The target is a 4Fe-4S ferredoxin from Pseudomonadota.

Target sequence: MSDSCSNEAGRVFPDINRNKCEAKGDCIDVCPYNVFEILPLKSEDKVEQSFIGKIKTWVHGGKQAYAVRAEDCHGCNLCARACPEKAITLRAVST

Starting nanobody, numbered sequentially: QVQLVESGGGLVQTGGSLRLSCAASGRISDRYAMGWFRQAPGKEREFVSSILLRLDATFYANSVKGRFTISRDNAKNTVYLQMNSLKAEDTAVYYCAARKGRRGNTLQVSGYDYWGQGTQVTVSS

This is the structural model for those sequences.
């Protein structure tokens, strides 16, 4: 099954599991639309992490992948397939 | 720094094929994106194809899908564009481009840091 990007941005967004993400950056390497950045874990996300998730983030430098330009996502699904931790799910934008 | 040199352009009849090469000097890592763009006289430079080297993820402009194939050769630090079923509207100067970092839309001119000097492709009937 081949992945394909749609012609229309913004119909889906990447939902990143803060307990699984290890900030490896594979999502950046495979996204043609520049949706992702590696940033320090935001405080609001740290509060929602499990104990194990907090330890994983600390071990990996306190960083996470963020879909900072999620509005530019074209649903290519490459980020979800490339993530070694399976931390990314494409979800429909709710109206 | 990265220097890019295109080759393989030329004159070809409609329906013909050409293979363009882009040789990169310097170190190329799997974080790089490489792309092909083209510019016809009087028009803006437009996206043709790109490859994101991490997993060899490839992308094509709609006008070339099914006819052009981007690929690379790790051993030679070289990216290729196989152009089949050429049409008169494919006539242009073709440019190789590279994005060094992890930032920039690789389907747009603005997403690329380094550019070659171009190779002419002319398609005649």
């Amino acid at each position: 099954m081949s992945d394909s990007c749609s012609n229309e941005a913004g119909r889906v967004f990447p939902d990143i599991n803060r307990n699984k993400c290890e900030a490896k950056g594979d999502c950046i390497d495979v996204c043609p639309y520049n949706v992702f950045e590696i940033l320090p874990l935001k405080s609001e996300d740290k509060v929602e992490q499990s104990f194990i998730g907090k330890i994983k983030t600390w071990v990996h430098g306190g960083k996470q992948a963020y879909a900072v330009r999620a509005e530019d996502c074209h649903g290519c699904n490459l980020c979800a397939r490339a993530c070694p931790e399976k931390a990314i799910t494409l979800r429909a934008v709710s109206t | 720094q990265v220097q890019l040199v295109e080759s393989g352009g030329g004159l070809v009849q409609t329906g013909g094929s050409l293979r363009l090469s882009c040789a990169a000097s310097g170190r190329i890592s799997d974080r790089y994106a490489m792309g092909w763009f083209r510019q016809a006289p009087g028009k803006e430079r437009e996206f043709v194809s790109s490859i994101l080297l991490r997993l060899d993820a490839t992308f094509y402009a709609n006008s070339v899908k099914g006819r052009f194939t981007i690929s690379r050769d790790n051993a030679k630090n070289t990216v290729y564009l196989q152009m089949n079923s050429l049409k008169a509207e494919d006539t242009a100067v073709y440019y190789c481009a590279a994005r060094k970092g992890r930032r920039g839309n690789t389907l747009q001119v603005s997403g690329y840091d380094y550019w070659g000097q171009g190779t002419q492709v002319t398609v005649s009937s």

Every structure here, and every gain, loss or tie, was computed rather than measured.

## Design 1: Leu52Val and Thr106Ser

Leu52Val and Thr106Ser made predicted binding about the same, so the starting nanobody remained the current lead. In CDR2, Leu52 had rested against the target's Val30 and Cys31, while the shorter valine reached only Val30. In CDR3, Ser106 kept threonine's backbone hydrogen bond to the target's Pro32.

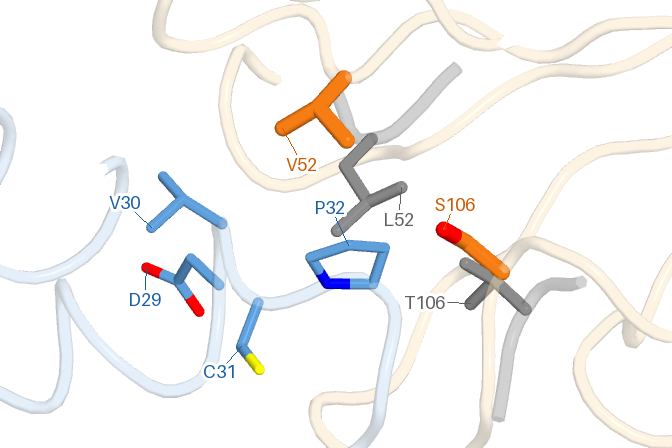
Leu52Val and Thr106Ser near target Val30, Cys31 and Pro32, with old side chains gray, new ones orange and target residues blue. The close-ups each come from a single predicted structure, whose polar contacts are dashed; the text goes by what most predictions agree on, which may be fewer bonds.

## Design 2: Arg54Leu and Asn105Leu

With Arg54Leu and Asn105Leu, binding was expected to be poorer, and the nanobody could not be placed reliably. Arg54 in CDR2 had formed salt bridges with the target's Asp26 and Asp29, which leucine cannot do. Asn105 in CDR3 had lain against target Tyr33, and its replacement may also have hurt.

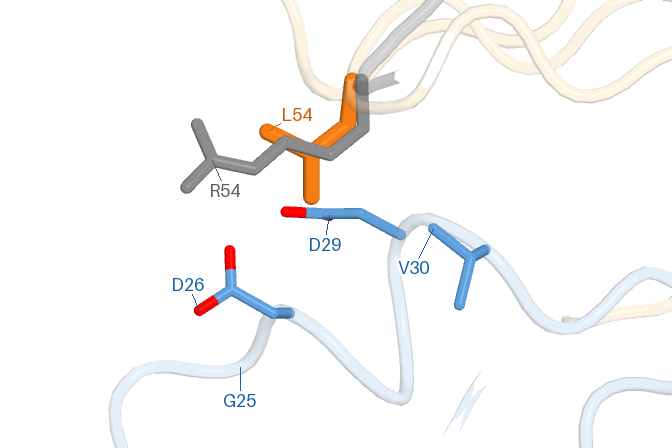
Arg54Leu, laid onto the earlier pose, near target Asp26, Asp29 and Val30.

## Design 3: Leu52Phe and Thr106Ser

Leu52Phe and Thr106Ser yielded a binder predicted to grip less firmly than the current lead. Phe52 contacted only Val30 on the target. The nanobody's Asn105 gained a hydrogen bond, but its Arg54 lost contact with that valine. Only position 52 differed from design 1, suggesting that the ring was too bulky.

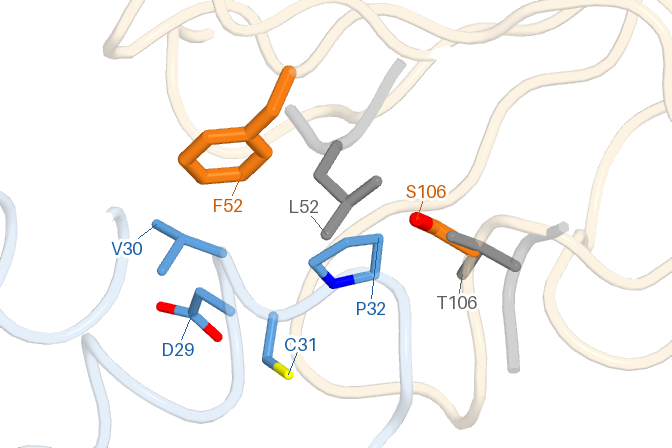
Leu52Phe and Thr106Ser near target Val30, Cys31 and Pro32.

## Design 4: Arg31Tyr and Gly104Ser

Taking on Arg31Tyr and Gly104Ser impaired predicted engagement and left the binding position uncertain. Arg31 in CDR1 had grazed the target's Asp29, and Gly104 in CDR3 had hydrogen-bonded through its backbone to target Asn34. Losing either a favorable charge or glycine's flexibility could explain the drop.

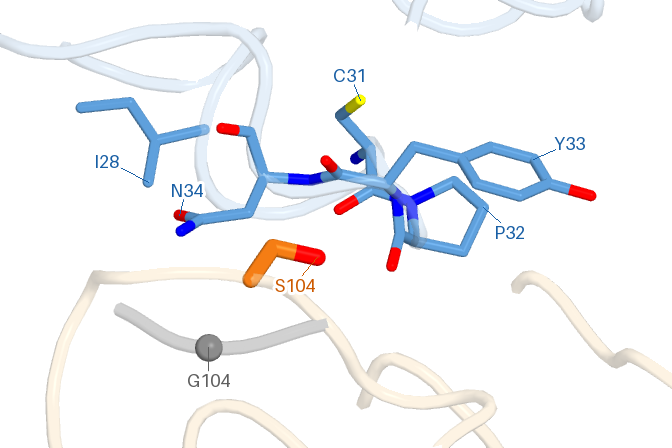
Gly104Ser, laid onto the earlier pose, near target Pro32, Tyr33 and Asn34.

## Design 5: Leu55Arg and Phe59Ile

Leu55Arg and Phe59Ile made predicted binding much weaker, with no dependable placement. Leu55 in CDR2 had covered the target's Val30, while nearby Phe59 had spanned target Cys5, Pro32 and Leu78. A charge and a smaller side chain probably suited this hydrophobic surface poorly.

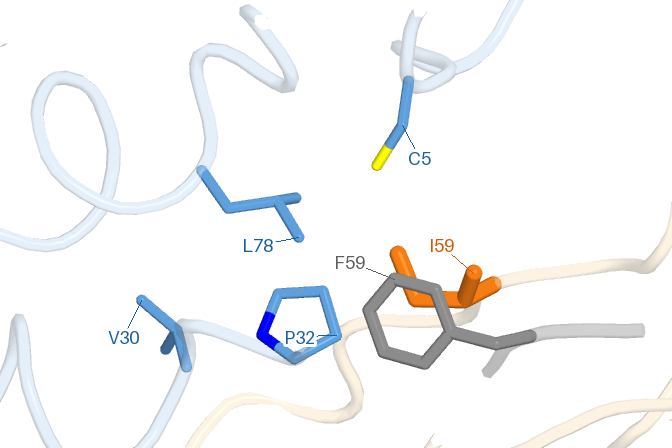
Phe59Ile near target Cys5, Pro32 and Leu78.

## Design 6: Asp30Ser and Leu52Ala

With Asp30Ser and Leu52Ala, binding was expected to be far better, and this became the current lead. Asp30 in CDR1 had made no steady contact, whereas serine brushed the target's Asp29, perhaps relieving repulsion between like charges. Ala52 only skimmed target Asp29 and Val30, but the nanobody's Leu55 now reached target Arg81. The smaller residue may have let CDR2 settle differently, though neither mutation was tested alone.

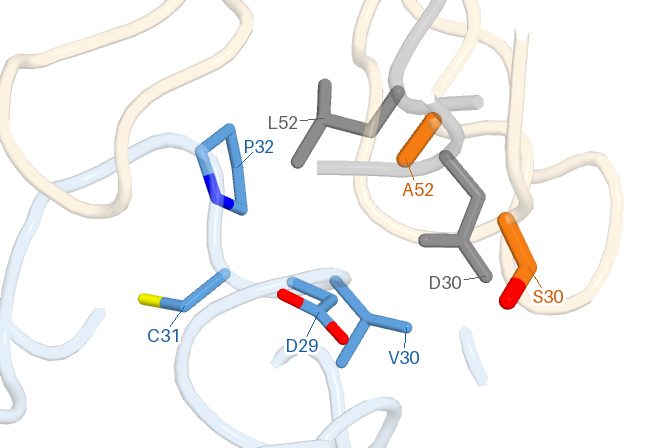
Leu52Ala and Asp30Ser near target Asp29, Val30 and Cys31.

## Design 7: Asn105Leu and Thr106Ser

Asn105Leu and Thr106Ser yielded a binder predicted to hold far less firmly than the new lead. Asn105 had only skimmed the target, while leucine pressed against its Val30 and Pro32. Ser106, however, lost the backbone hydrogen bond to Pro32. Serine had kept that bond earlier, so the leucine may have displaced the loop.

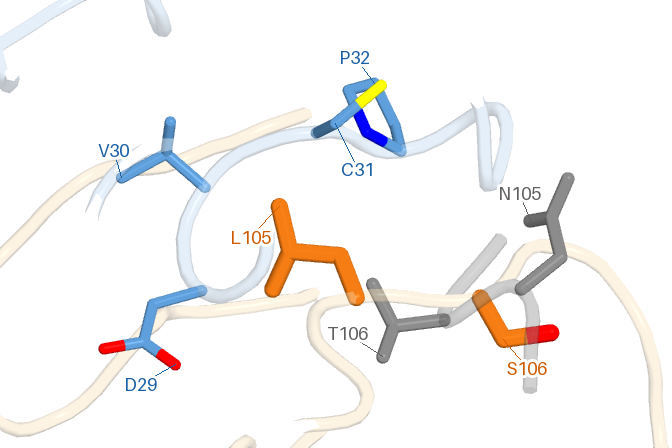
Asn105Leu and Thr106Ser near target Val30 and Pro32, with the old binder laid onto the new pose.

## Design 8: Leu55Thr and Leu107Tyr

Adopting Leu55Thr and Leu107Tyr severely impaired predicted engagement, and no trustworthy complex emerged. Leu55 had nestled among the target's Val30, Arg81 and Ala82, and Leu107 in CDR3 had leaned on target Pro32 and Tyr33. Both replacements were more polar and differently shaped, which probably spoiled the fit.

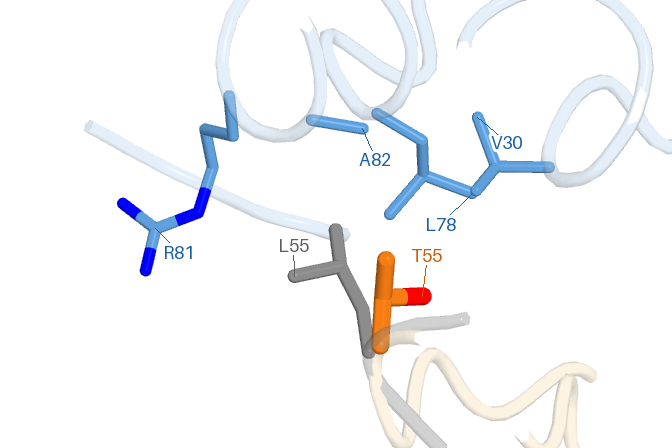
Leu55Thr near target Val30, Arg81 and Ala82.

## Design 9: Ala57Met and Arg102Tyr

Ala57Met and Arg102Tyr made predicted binding far weaker and the placement unclear. Arg102 in CDR3 had hydrogen-bonded to the backbone of the target's Lys24 and Gly25 and formed a salt bridge with its Asp29, a combination tyrosine cannot supply. In CDR2, methionine may have crowded Ala57's spot against target Leu78.

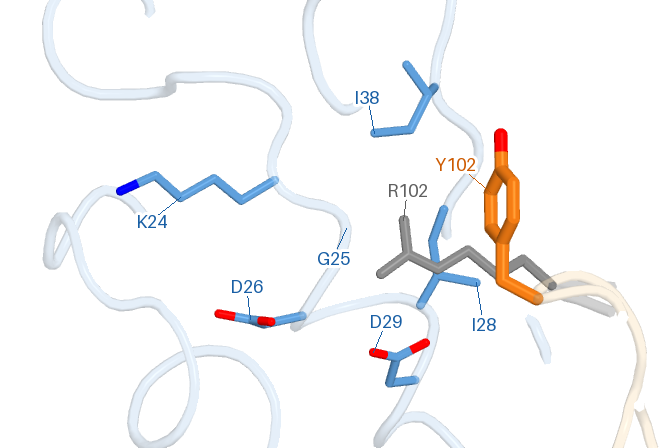
Arg102Tyr near target Lys24, Gly25, Ile28 and Asp29.

## Design 10: Leu55Thr and Arg99Asn

With Leu55Thr and Arg99Asn, binding was expected to be much poorer, again without a reliable placement. Arg99 in CDR3 had lightly touched the target's Ile28, Asp29 and Cys31. Asparagine removed its reach and charge, while Thr55 probably covered target Val30 less well than leucine had.

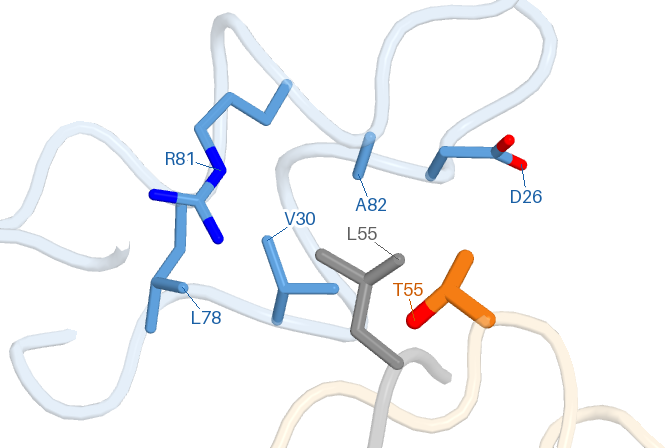
Leu55Thr near target Val30, Leu78, Arg81 and Ala82.

## Design 11: Ala52Leu and Thr106Val

Ala52Leu and Thr106Val yielded a binder with a far looser predicted grip and an unresolved position. Leucine restored bulk beside the target's Val30, and valine removed a hydroxyl from the residue bonded to target Pro32. The result fitted a preference for a small residue at 52, without proving it.

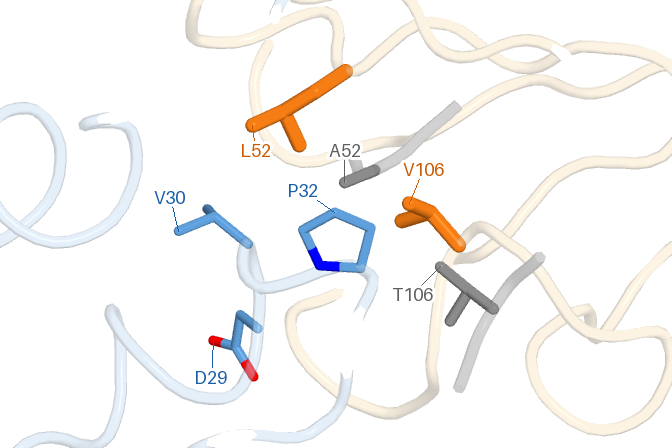
Ala52Leu and Thr106Val near target Asp29, Val30 and Pro32.

## Design 12: Arg102His and Leu107Met

Taking on Arg102His and Leu107Met badly impaired predicted engagement. Shorter and mostly uncharged, His102 only grazed the target's Ile28, giving up arginine's hydrogen bonds and salt bridge. Met107 kept target Tyr33 but lost Pro32. New salt bridges from the nanobody's Arg31 and Lys65 apparently did not compensate.

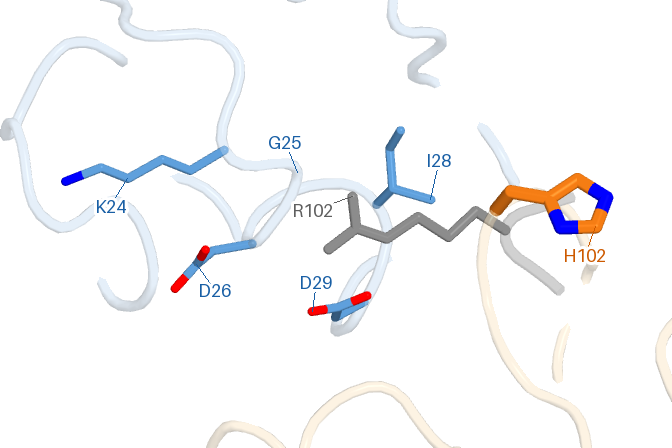
Arg102His near target Lys24, Gly25, Ile28 and Asp29.

## Design 13: Ser30Asp and Gly104Tyr

Ser30Asp and Gly104Tyr made predicted binding much weaker. The restored Asp30 lost serine's light contact with the target's Asp29. Tyr104 lost glycine's hydrogen bond to target Asn34, although the nanobody's Arg103 formed one instead. Charge repulsion, a rearranged loop or both could have been responsible.

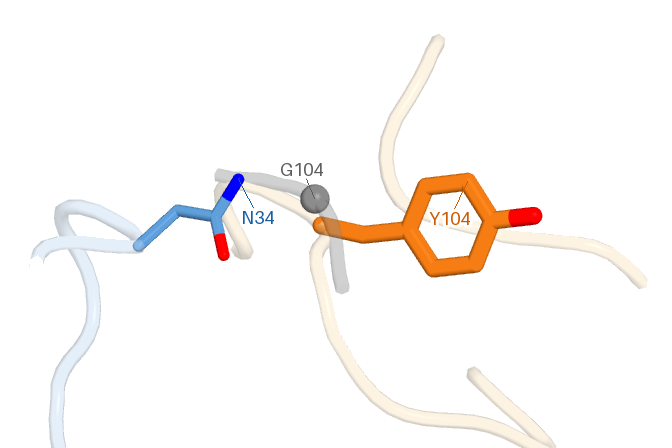
Gly104Tyr near target Asn34.

## Design 14: Gly104Thr and Leu107Tyr

With Gly104Thr and Leu107Tyr, binding was expected to be far poorer. Their own contacts did not explain this: Thr104 still bonded to the target's Asn34, and Tyr107 still met its Pro32 and Tyr33. Elsewhere, the nanobody's Thr58 gained hydrogen bonds to the target's N-terminus, but Arg102 lost its salt bridge to target Asp29, suggesting a costly shift.

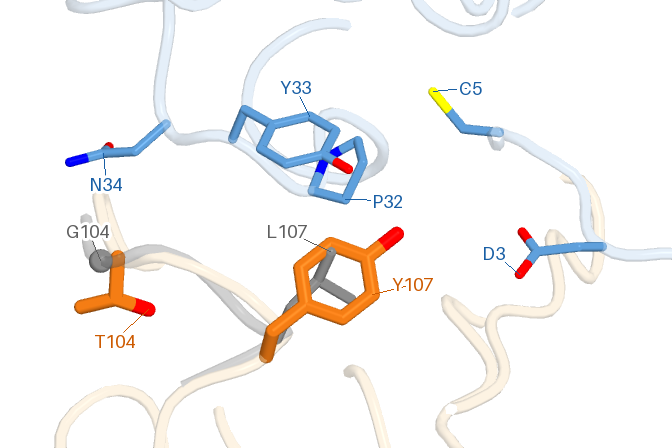
Leu107Tyr and Gly104Thr near target Pro32, Tyr33 and Asn34.

## Design 15: Gly104Pro and Thr106Pro

Gly104Pro and Thr106Pro yielded a binder predicted to grip far less firmly, with no convincing placement. Both original residues had used their backbones to bond to the target, at Asn34 and Pro32 respectively. Proline stiffens the backbone and lacks an amide hydrogen, so it probably disrupted this pairing.

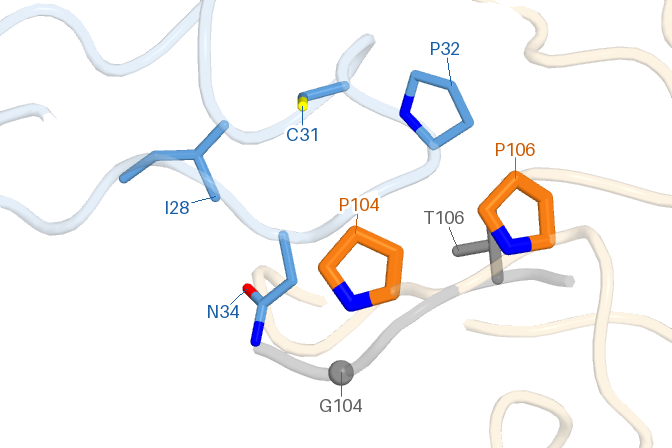
Thr106Pro and Gly104Pro near target Pro32 and Asn34.

## Design 16: Arg54Lys and Thr106Met

Adopting Arg54Lys and Thr106Met enhanced predicted engagement, making this the current lead. Lys54 preserved arginine's contacts, including the salt bridge to the target's Asp26. Met106 kept the backbone bond to target Pro32 and added side-chain contact with Val30, Cys31 and Pro32. That extra hydrophobic coverage was a plausible cause, although the mutations were not separated.

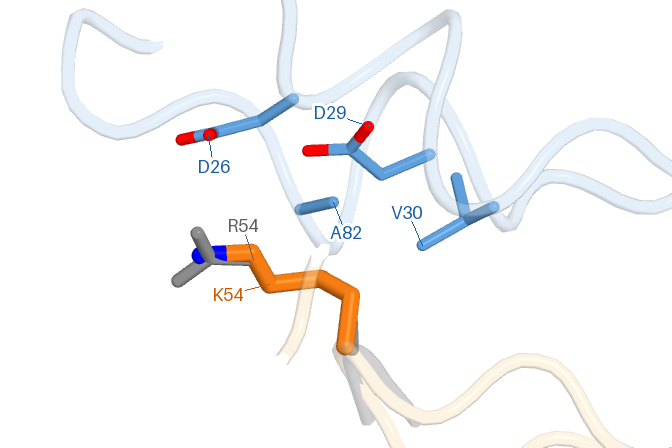
Arg54Lys near target Asp26, Asp29 and Val30.

## Design 17: Arg99Asn and Asn105Arg

Arg99Asn and Asn105Arg made predicted binding much weaker than the new lead's. Arg99 had by now been hydrogen-bonding to the backbone of the target's Ile28, but the shorter asparagine made no steady contact. Arg105 only brushed target Asn34, and the nanobody's Arg102 lost its salt bridge. Moving a positive charge along the loop apparently did not preserve its role.

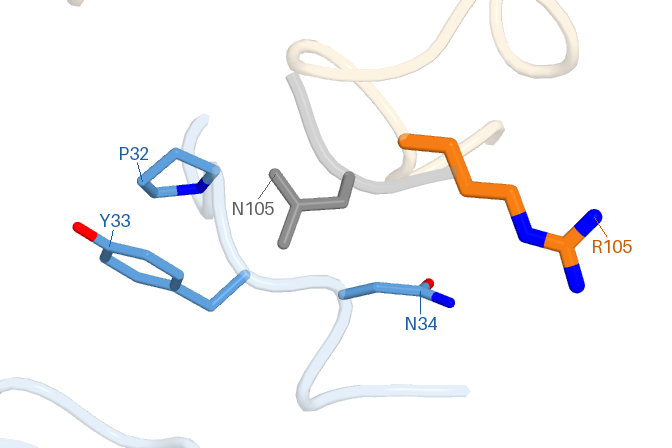
Asn105Arg near target Pro32, Tyr33 and Asn34.

## Design 18: Arg102Asn and Leu107Trp

With Arg102Asn and Leu107Trp, binding was expected to be far poorer. Trp107 retained leucine's contacts, but Asn102 merely lay against the target's Ile28, without arginine's hydrogen bonds or salt bridge. The nanobody's Arg99 and Gly104 also lost their hydrogen bonds, suggesting that CDR3 had lost its anchoring.

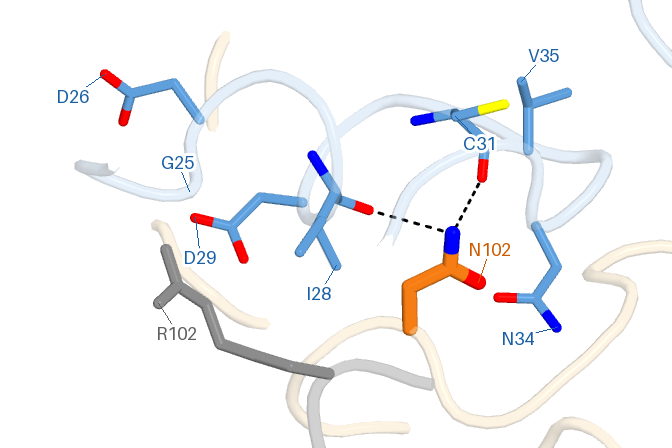
Arg102Asn near target Gly25, Ile28 and Asp29.

## What this target wants

Design 16 was the best overall, carrying Asp30Ser, Leu52Ala, Arg54Lys and Thr106Met. Its interface was modelled with confidence, and its predicted binding was far better than the starting nanobody's.

Final sequence: QVQLVESGGGLVQTGGSLRLSCAASGRISSRYAMGWFRQAPGKEREFVSSIALKLDATFYANSVKGRFTISRDNAKNTVYLQMNSLKAEDTAVYYCAARKGRRGNMLQVSGYDYWGQGTQVTVSS

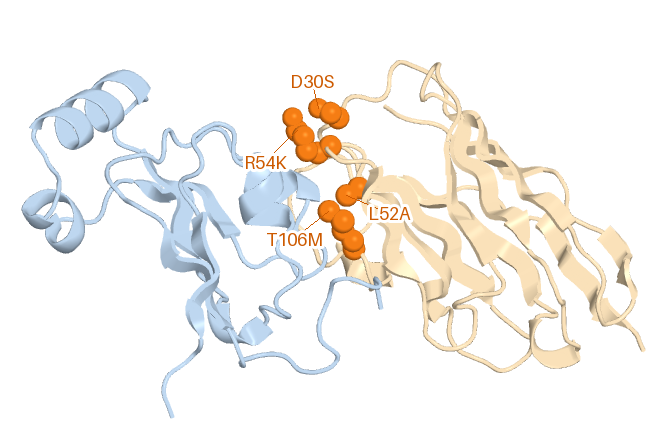
The final complex, with the target pale blue, the binder pale orange and side chains that differ from the start as orange spheres.

The predictions favored positive charge facing the target's Asp26 and Asp29, from lysine or arginine at nanobody position 54 and arginine at 102. Arg102 and Arg99 also reached the target's backbone, and every design replacing either fared much worse.

They also favored well-fitted hydrophobic side chains at nanobody positions Leu55, Ala57, Phe59, Met106 and Leu107, covering the target's Val30, Pro32, Tyr33 and Leu78. Gly104 and Met106 added backbone hydrogen bonds to target Asn34 and Pro32.

Because mutations came in pairs, these preferences remain inferences. The predictions leaned toward a small residue at nanobody position 52 and a neutral one at 30. They argued against polar replacements for Leu55, aromatics at 107, and changes to Gly104 or Asn105.